User: The target is an HPt domain-containing protein from Eubacteriales, possibly just one domain of it, and the binder is a nanobody.

Target: MDKERLKAAGIDADGALERLMGSEALMARLFRKFLEDGTFAALLESVNAGEKEEALKASHTLKGMCGNLSMDRLYRLFTAQVDLMRSEDWDGAAAMMPQISAAYEEAVSAIRDCFG

Starting nanobody: QVQLQESGGGLVQAGGSLRLSCTASGRTSDLSNMGWFRQAPGKEREFVATVIIPFGVADYADSVKGRFTISRDNAKNTVYLQMNSLKPEDTAVYYCAARGPLGGMSVGGYEYWGQGTQVTVSS

Backbone model:
């Protein structure tokens, strides 16, 4: 496992392993499920369509997945986006999508290299 | 705060089955994991099974794989542990456990615990 590759993409592999009680097999399984997960596409679609309830649900789900996997950069971004949505700042939440998309693509690339 | 309430423990013969349940109440929206640990007399508390809620993934200790099944009823904030093919070695106090908000709590730690329910498997 290339911890430095993951760390450069905002992923704390040691923290993820600790959260998963030392199970490398479970950690790898969850990272692979993250690669297959459609929630980011749902976030992008719902934000573009102005579907507020769906966007909040997607952002909150992504926050939870990232927290379990210690994807700290994305976790902070989704935390901020969820907070904006809950405070009814939908324009602010939508304005985060370029930064979130870039961080998401970087994370997915690292995960694919290490677990793909 | 989150409260966990277990039920379903008891006495069962070896080879038998038992189903435990645990219901979470209070501020449950940010729970990331719910699961079960157990502690036999004179032993350390050990992991049994968990559901990792955002992924819908179950994970099991090697000692129970193929015999125990964990499931979750999202609408009721309840997890179930179906315990089949029970052995005397499964005798323990079983604790429901849950992990709270991600990123702000001790790493790897389950911070919410039930009071425990006794499971006794006789020969």
């Amino acid at each position: 496992m290339d911890k430095e590759r993951l760390k450069a993409a905002g992923i704390d592999a040691d923290g993820a392993l600790e959260r998963l009680m030392g199970s490398e097999a479970l950690m790898a399984r969850l990272f692979r499920k993250f690669l297959e997960d459609g929630t980011f596409a749902a976030l992008l679609e719902s934000v573009n369509a102005g579907e507020k309830e769906e966007a909040l649900k997607a952002s909150h789900t992504l926050k939870g997945m990232c927290g379990n996997l210690s994807m700290d950069r994305l976790y902070r971004l989704f935390t901020a986006q969820v907070d904006l949505m809950r405070s009814e700042d939908w324009d602010g939440a939508a304005a985060m999508m370029p930064q979130i998309s870039a961080a998401y693509e970087e994370a997915v690339s690292a995960i694919r290299d290490c677990f793909g | 705060q989150v409260q966990l309430q277990e039920s379903g423990g008891g006495l069962v013969q070896a080879g038998g089955s038992l189903r435990l349940s645990c219901t979470a109440s209070g501020r449950t929206s940010d729970l990331s994991n719910m699961g079960w640990f157990r502690q036999a007399p004179g032993k350390e508390r050990e992991f049994v099974a968990t559901v990792i809620i955002p992924f819908g993934v179950a994970d099991y200790a090697d000692s129970v794989k193929g015999r125990f099944t964990i499931s979750r009823d999202n609408a009721k904030n309840t997890v179930y542990l179906q315990m089949n093919s029970l052995k005397p070695e499964d005798t323990a106090v079983y604790y429901c456990a849950a992990r709270g908000p991600l990123g702000g709590m001790s790493v790897g730690g389950y911070e919410y615990w039930g009071q425990g329910t006794q499971v006794t498997v006789s020969s």

What is the site like?

Reply: It is mostly helical. The target's Leu30, Phe34, Met65 and Leu69 form a hydrophobic patch, with Arg19, His60 and Asn68 offering polar groups around it. Numbering is sequential along each chain, not an antibody scheme. All structures and binding effects here are predicted, not measured.

User: Does Phe55Asp + Leu102Asp weaken or strengthen the nanobody's grip?

Reply: It greatly weakens the predicted grip. Phe55 in CDR2 lies against the hydrophobic patch and target Lys33, while Leu102 in CDR3 meets target Gly67 and Tyr75. The mutant cannot be placed reliably, plausibly because short, charged side chains replace two nonpolar contacts. The starting design stays.

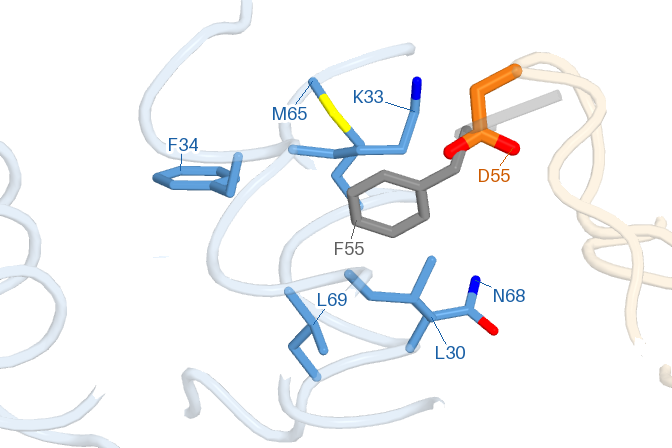
Phe55Asp laid onto the earlier pose near target Leu30, Phe34 and Met65, with the old side chain gray, the new orange and target residues blue. Here and below, any dashes link polar atoms that lie close in one sampled model; only those that persist from model to model count as bonds in the text.

User: Describe briefly what Ala58Thr + Arg99Lys does to binding.

Reply: A predicted improvement. Thr58 in CDR2 gains a backbone hydrogen bond to target Arg29. In CDR3, Lys99 gives up arginine's contacts with target Arg19, possibly easing repulsion between positive charges. Binder Ser32 and Met105 gain hydrogen bonds to target Asn68 and Arg19, respectively. Both mutations carry forward.

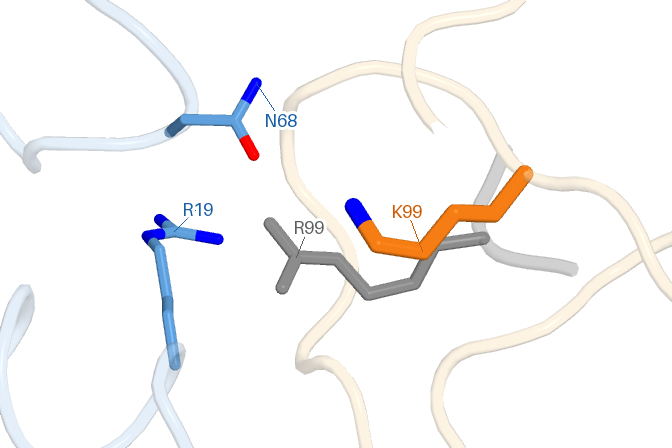
Arg99Lys with target Arg19 and Asn68.

User: Is Phe55Val + Thr58Leu a gain, a loss or neutral?

Reply: A large predicted loss, with no dependable pose. Valine is hydrophobic but may be too small to replace the ring, although Leu58 could share the blame.

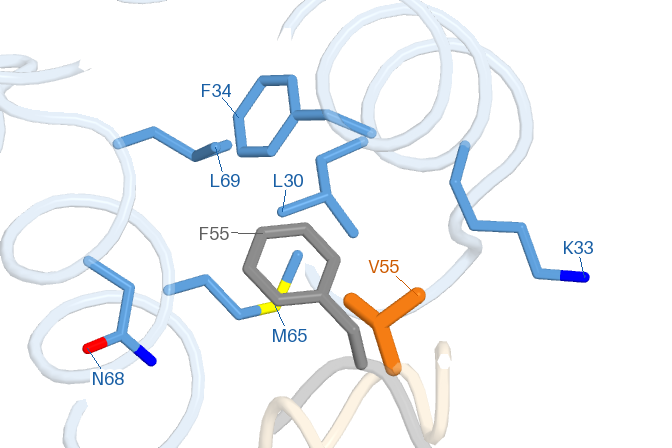
Phe55Val with target Leu30, Phe34 and Met65.

User: Does Asn33Asp + Leu102Met hold the target more firmly than the best design so far?

Reply: No, far less firmly in the model. Met102 adds packing against target Arg19 and Gly67, but CDR1 suffers: Asp30 loses its links to target His60 and Arg86, and Ser32 its bond to target Asn68. The new charge at binder position 33 may unsettle that loop.

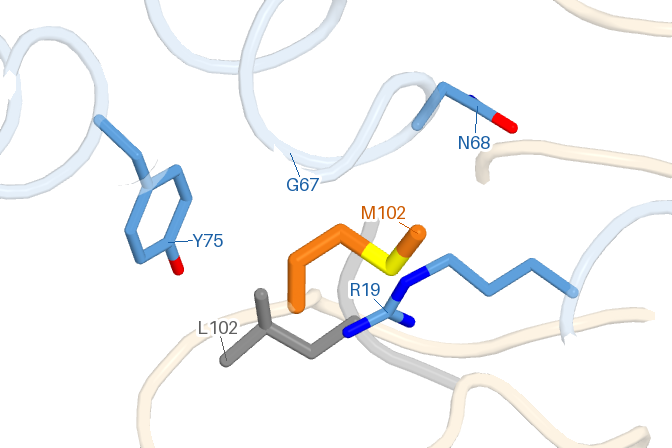
Leu102Met with target Arg19, Gly67 and Tyr75.

User: Is binding worse or better with Lys99Arg + Met105Leu?

Reply: Worse, as predicted. Met105 in CDR3 rests on target Leu20, Met21 and Leu26 and bonds to the Arg19 backbone, whereas leucine only grazes Arg19. Binder Arg99 also brings a positive charge back beside that arginine.

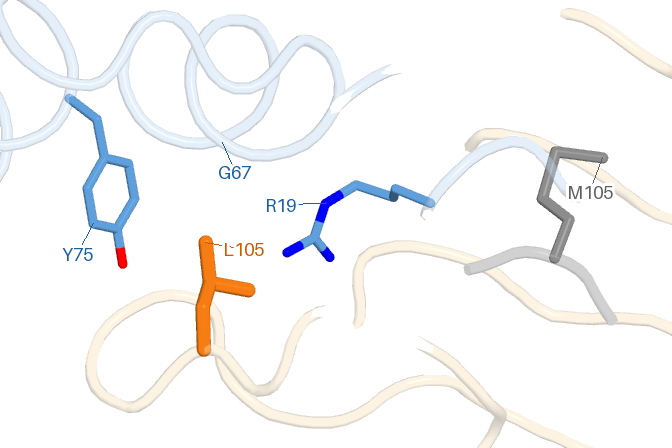
Met105Leu, with the old binder laid onto the new pose, near target Arg19, Gly67 and Tyr75.

User: Does Val57Thr + Leu102Glu weaken or strengthen the grip?

Reply: Neither; the computed grip is essentially unchanged. Thr57 in CDR2 keeps target Leu30 but loses Lys33, and Glu102 only brushes target Arg19 and Tyr75. The thinner contacts don't explain the tolerance. Neither mutation is kept.

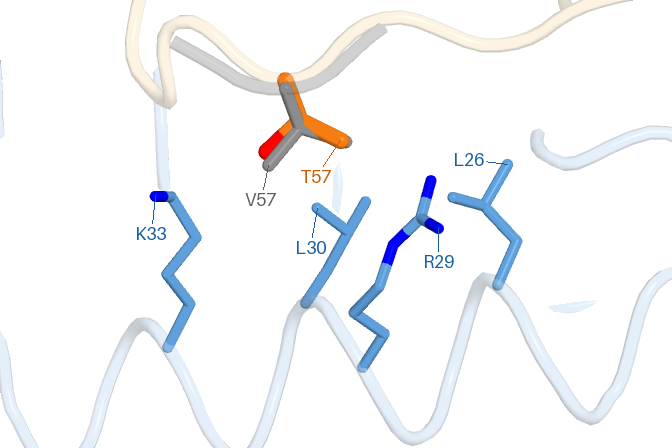
Val57Thr with target Leu30 and Lys33.

User: Sum up the effect of Ser29Tyr + Leu31Ile.

Reply: Improved predicted binding. Tyr29 in CDR1 keeps the backbone hydrogen bond to target His60 and adds packing against His60 and Arg86, while binder Asp30 loses its bonds to both. Ile31 makes no lasting contact, so the ring is the likelier cause, though it is not tested alone. Both carry forward.

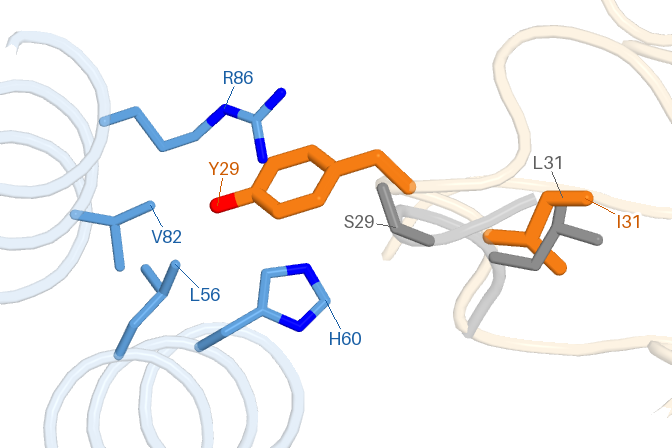
Ser29Tyr + Leu31Ile with target His60, Val82 and Arg86.

User: Label Phe55Leu + Ser106Asp as gain, loss or neutral.

Reply: A large loss in the model. Leu55 still reaches target Leu30 and Met65 but misses Phe34 and Leu69, suggesting an underfilled patch. Asp106 in CDR3, like serine, hardly meets target Met21.

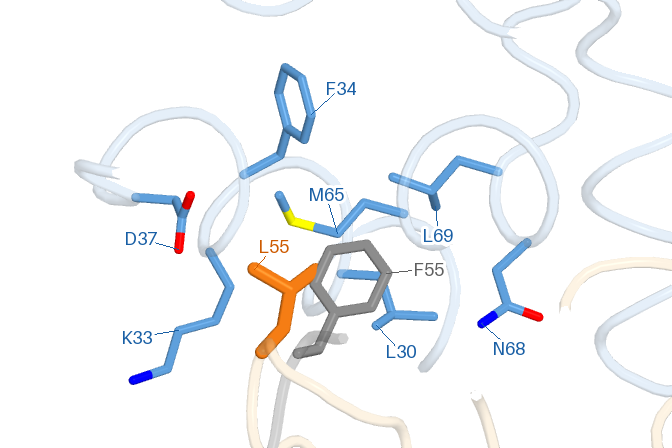
Phe55Leu with target Phe34, Met65 and Leu69.

User: Is the target held more firmly with Ile52Leu + Thr58Glu?

Reply: No, the predicted hold is much looser. Ile52 in CDR2 sits against target Leu26 and Leu30, while leucine makes only glancing contact, and binder Phe55 loses target Phe34. Branching may matter here, though Glu58, despite a backbone bond to target Arg29, could contribute.

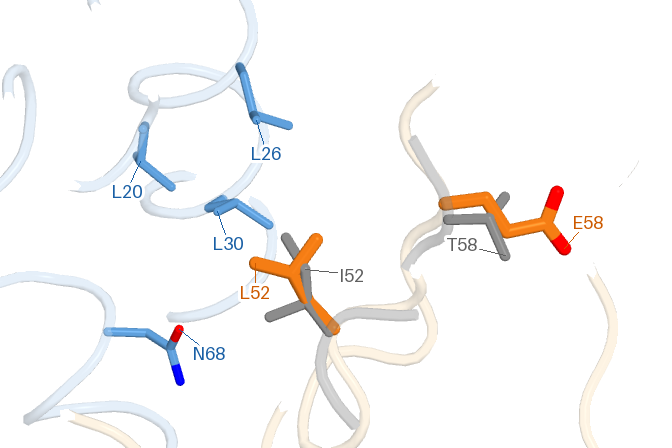
Ile52Leu + Thr58Glu with target Leu20, Leu26 and Leu30.

User: Is binding worse or better with Val57Gln + Met105Ile?

Reply: It is predicted to be worse. Gln57 trades target Lys33 for Leu26, putting a polar group beside leucines. Ile105 keeps the backbone bond to target Arg19 but loses Leu26, perhaps lacking methionine's reach.

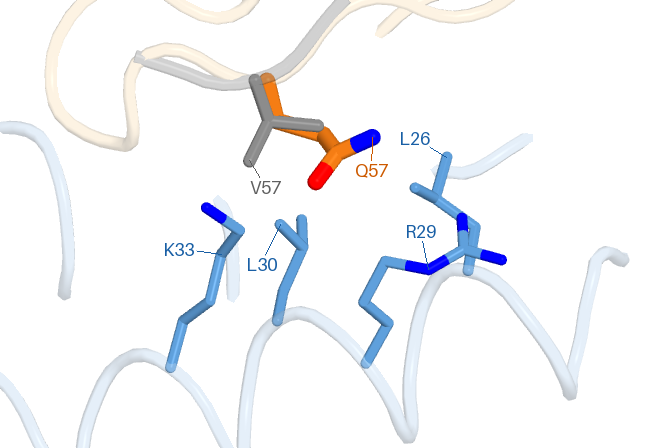
Val57Gln with target Leu26, Leu30 and Lys33.

User: Does Phe55Met + Ser106Ala loosen or tighten the grip?

Reply: It sharply loosens the modelled grip. Met55 keeps most of the ring's partners but loses target Leu69, and binder Pro54 leaves target Gly64. Ala106 remains peripheral. A flexible chain probably substitutes poorly for a flat, rigid ring.

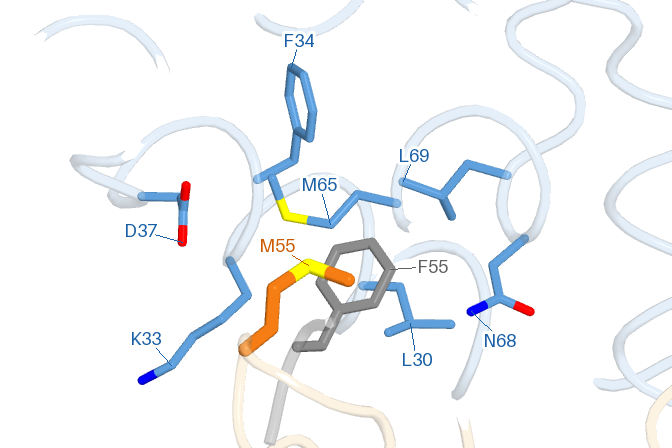
Phe55Met with target Phe34, Met65 and Leu69.

User: In brief, what effect does Asp30Glu + Ser32Asn have?

Reply: Essentially none is predicted. Asn32 preserves the hydrogen bond to target Asn68, and binder Asp30 has only faint contacts for glutamate to lose. The best design so far stays.

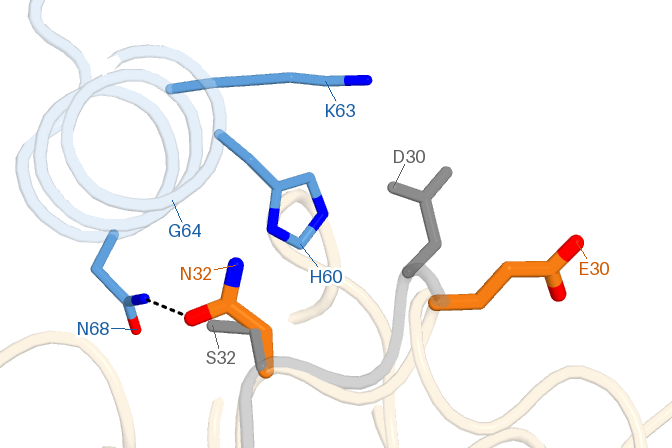
Asp30Glu + Ser32Asn with target His60, Lys63 and Asn68.

User: Gain, loss or neutral for Val57Ala + Leu102Asp?

Reply: A large computed loss. Ala57 no longer reaches target Leu30, Asp102 only skims target Tyr75, and binder positions 102 and 105 both lose their backbone bonds to target Arg19. Since threonine and glutamate are tolerated at 57 and 102, shortness may matter more than polarity.

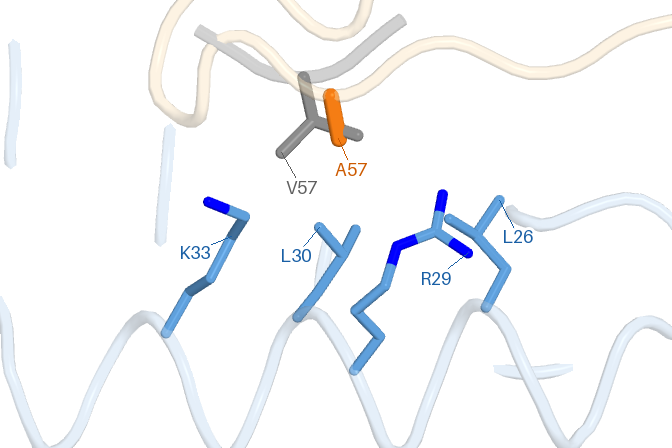
Val57Ala with target Leu30 and Lys33.

User: Does Tyr29Trp + Asp59Trp leave the target bound more firmly?

Reply: Yes, more firmly by prediction. Trp29 keeps tyrosine's contacts with target His60 and Arg86. Trp59 in CDR2 settles against target Leu26, a nonpolar surface that aspartate scarcely reaches. Either ring could supply the gain, which comes despite binder Arg27 nearing the like charge of target Arg86. Both carry forward.

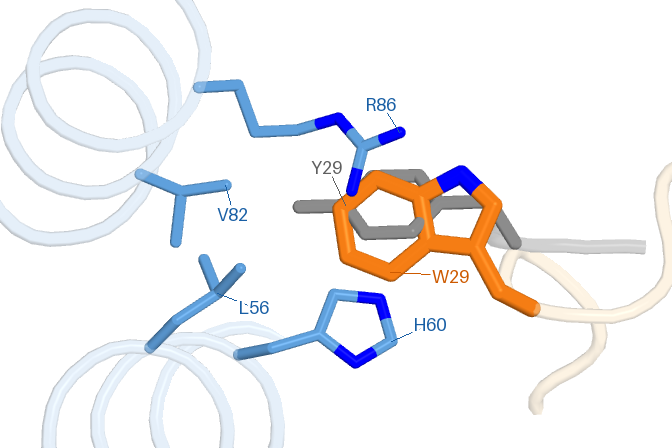
Tyr29Trp with target His60, Val82 and Arg86.

User: Is binding worse or better with Trp29Tyr + Phe55Trp?

Reply: Far worse in the model. Trp55 hydrogen-bonds to target Asp37 but loses Leu69, and binder Pro54 shifts from target Gly64 to Thr61. Tyr29 keeps the same partners and serves well in an earlier design, so excess bulk at 55 is the likelier problem.

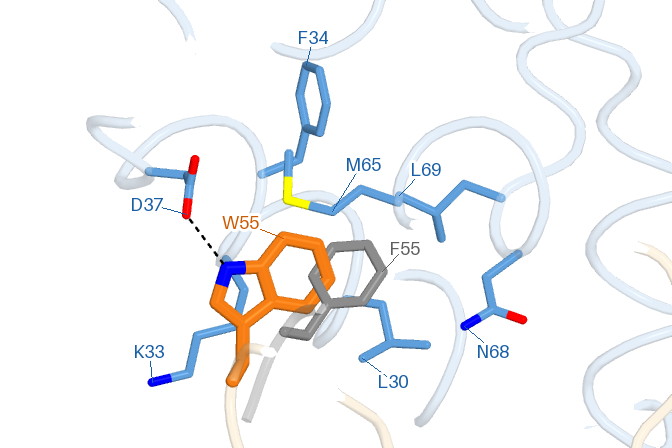
Phe55Trp with target Phe34, Asp37 and Leu69.

User: Does Phe55Ile + Lys99Gln weaken or strengthen the grip?

Reply: It is predicted to weaken it greatly. Ile55 misses target Phe34 and Leu69, and binder Trp29 comes away from target His60. A new hydrogen bond from Gln99 to the target's Arg19 backbone apparently cannot compensate.

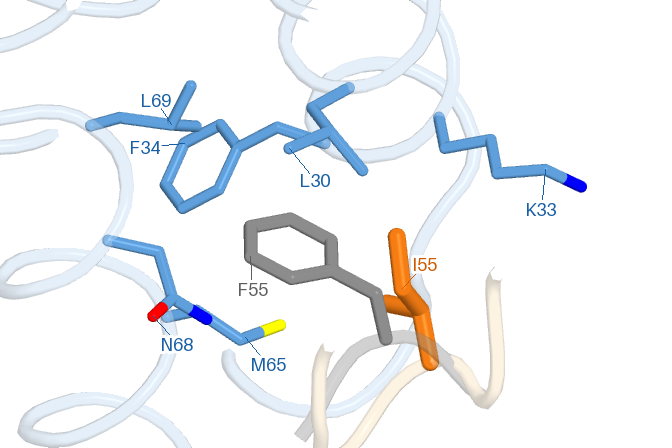
Phe55Ile with target Phe34, Met65 and Leu69.

User: Describe the consequence of Ile52Leu + Phe55Glu.

Reply: A steep decline in predicted binding. Leu52 loses target Leu26. Glu55 bonds to target Asn68 but abandons Leu30, Phe34 and Leu69, as might be expected of a charge that is costly to bury.

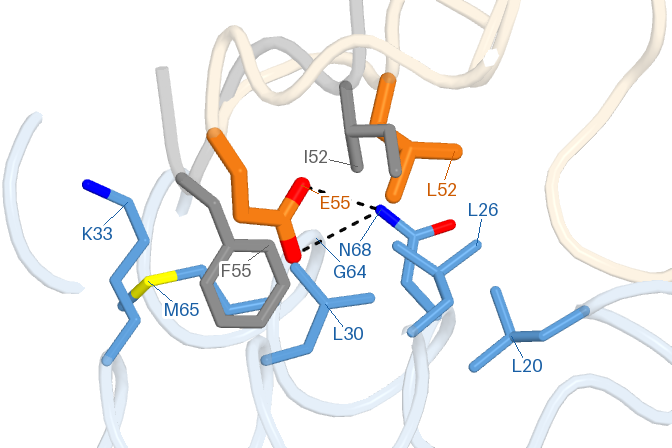
Ile52Leu + Phe55Glu with target Leu26, Leu30, Phe34 and Asn68.

User: How would you label Pro54Lys + Ser106Leu?

Reply: A large predicted loss. Pro54 in CDR2 fits against target Gly64 and Met65. Lysine instead reaches out to form a salt bridge with target Asp37 and a hydrogen bond with Thr39, while Leu106 engages target Arg19 and Met21. Yet binder Trp29 and Ser32 lose their hydrogen bonds, suggesting that the new contacts cost the overall fit.

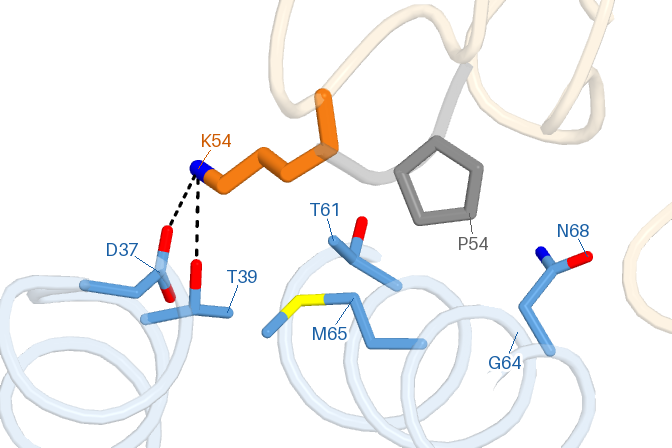
Pro54Lys with target Asp37, Thr39 and Met65.

User: Does Pro54Phe + Leu102Trp bind more firmly than the best design so far?

Reply: No, less firmly as modelled. Phe54 gains target His60 and Thr61 but leaves Met65, and Trp102 loses target Gly67 and the backbone bond to Arg19. Binder Phe55 also loses target Lys33. The new rings may be too bulky for a close approach to the helix.

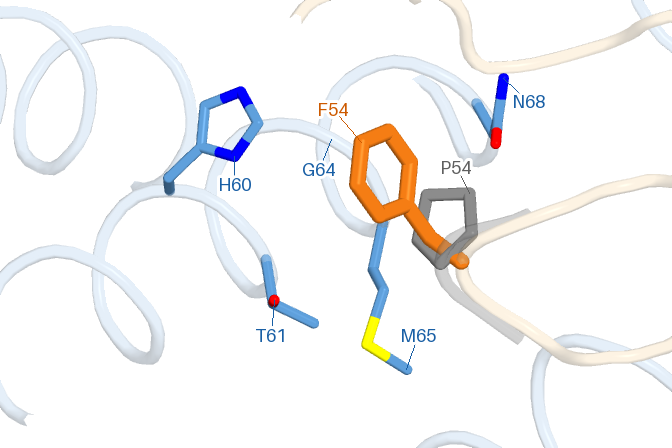
Pro54Phe with target His60, Thr61 and Gly64.

User: Which design is best overall?

Reply: The one carrying Ser29Trp + Leu31Ile + Ala58Thr + Asp59Trp + Arg99Lys. It is predicted to bind far better than the start, with a confidently modelled interface.

Final nanobody: QVQLQESGGGLVQAGGSLRLSCTASGRTWDISNMGWFRQAPGKEREFVATVIIPFGVTWYADSVKGRFTISRDNAKNTVYLQMNSLKPEDTAVYYCAAKGPLGGMSVGGYEYWGQGTQVTVSS

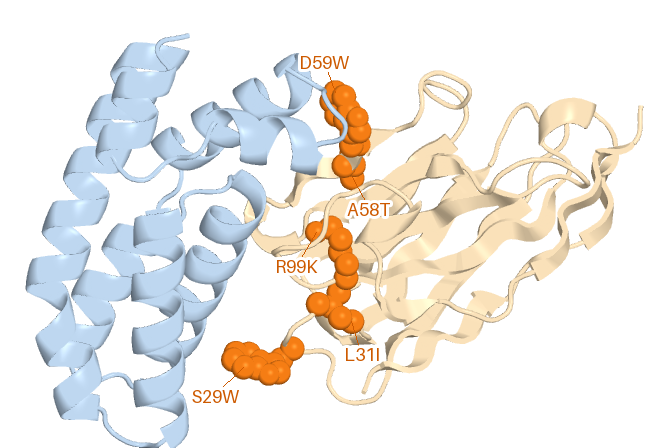
The final complex, with the target pale blue, the binder pale orange and side chains that differ from the start as orange spheres.

User: What does this target want from a binder?

Reply: The predictions favor a closely fitted hydrophobic CDR2, centered on Phe55 against target Leu30, Phe34, Met65 and Leu69. Every mutant replacing it fares far worse, whether the substitute is aliphatic, acidic or a larger ring. Around it they favor Ile52, a compact Pro54, and valine or the similarly sized threonine at 57.

In CDR3, they favor the long, unbranched Met105 across target Leu20, Met21 and Leu26, leucine at 102 (though glutamate is tolerated), and lysine over arginine at 99, alongside Thr58. Gains also accompany aromatic rings at 29, against target His60 and Arg86, and at 59, against target Leu26. Serine or asparagine at 32 can bond to target Asn68.

They argue against shortening 57 and 102 together, enlarging 54, or adding contacts that displace existing ones. Because the mutations come in pairs, each single-position preference remains an inference.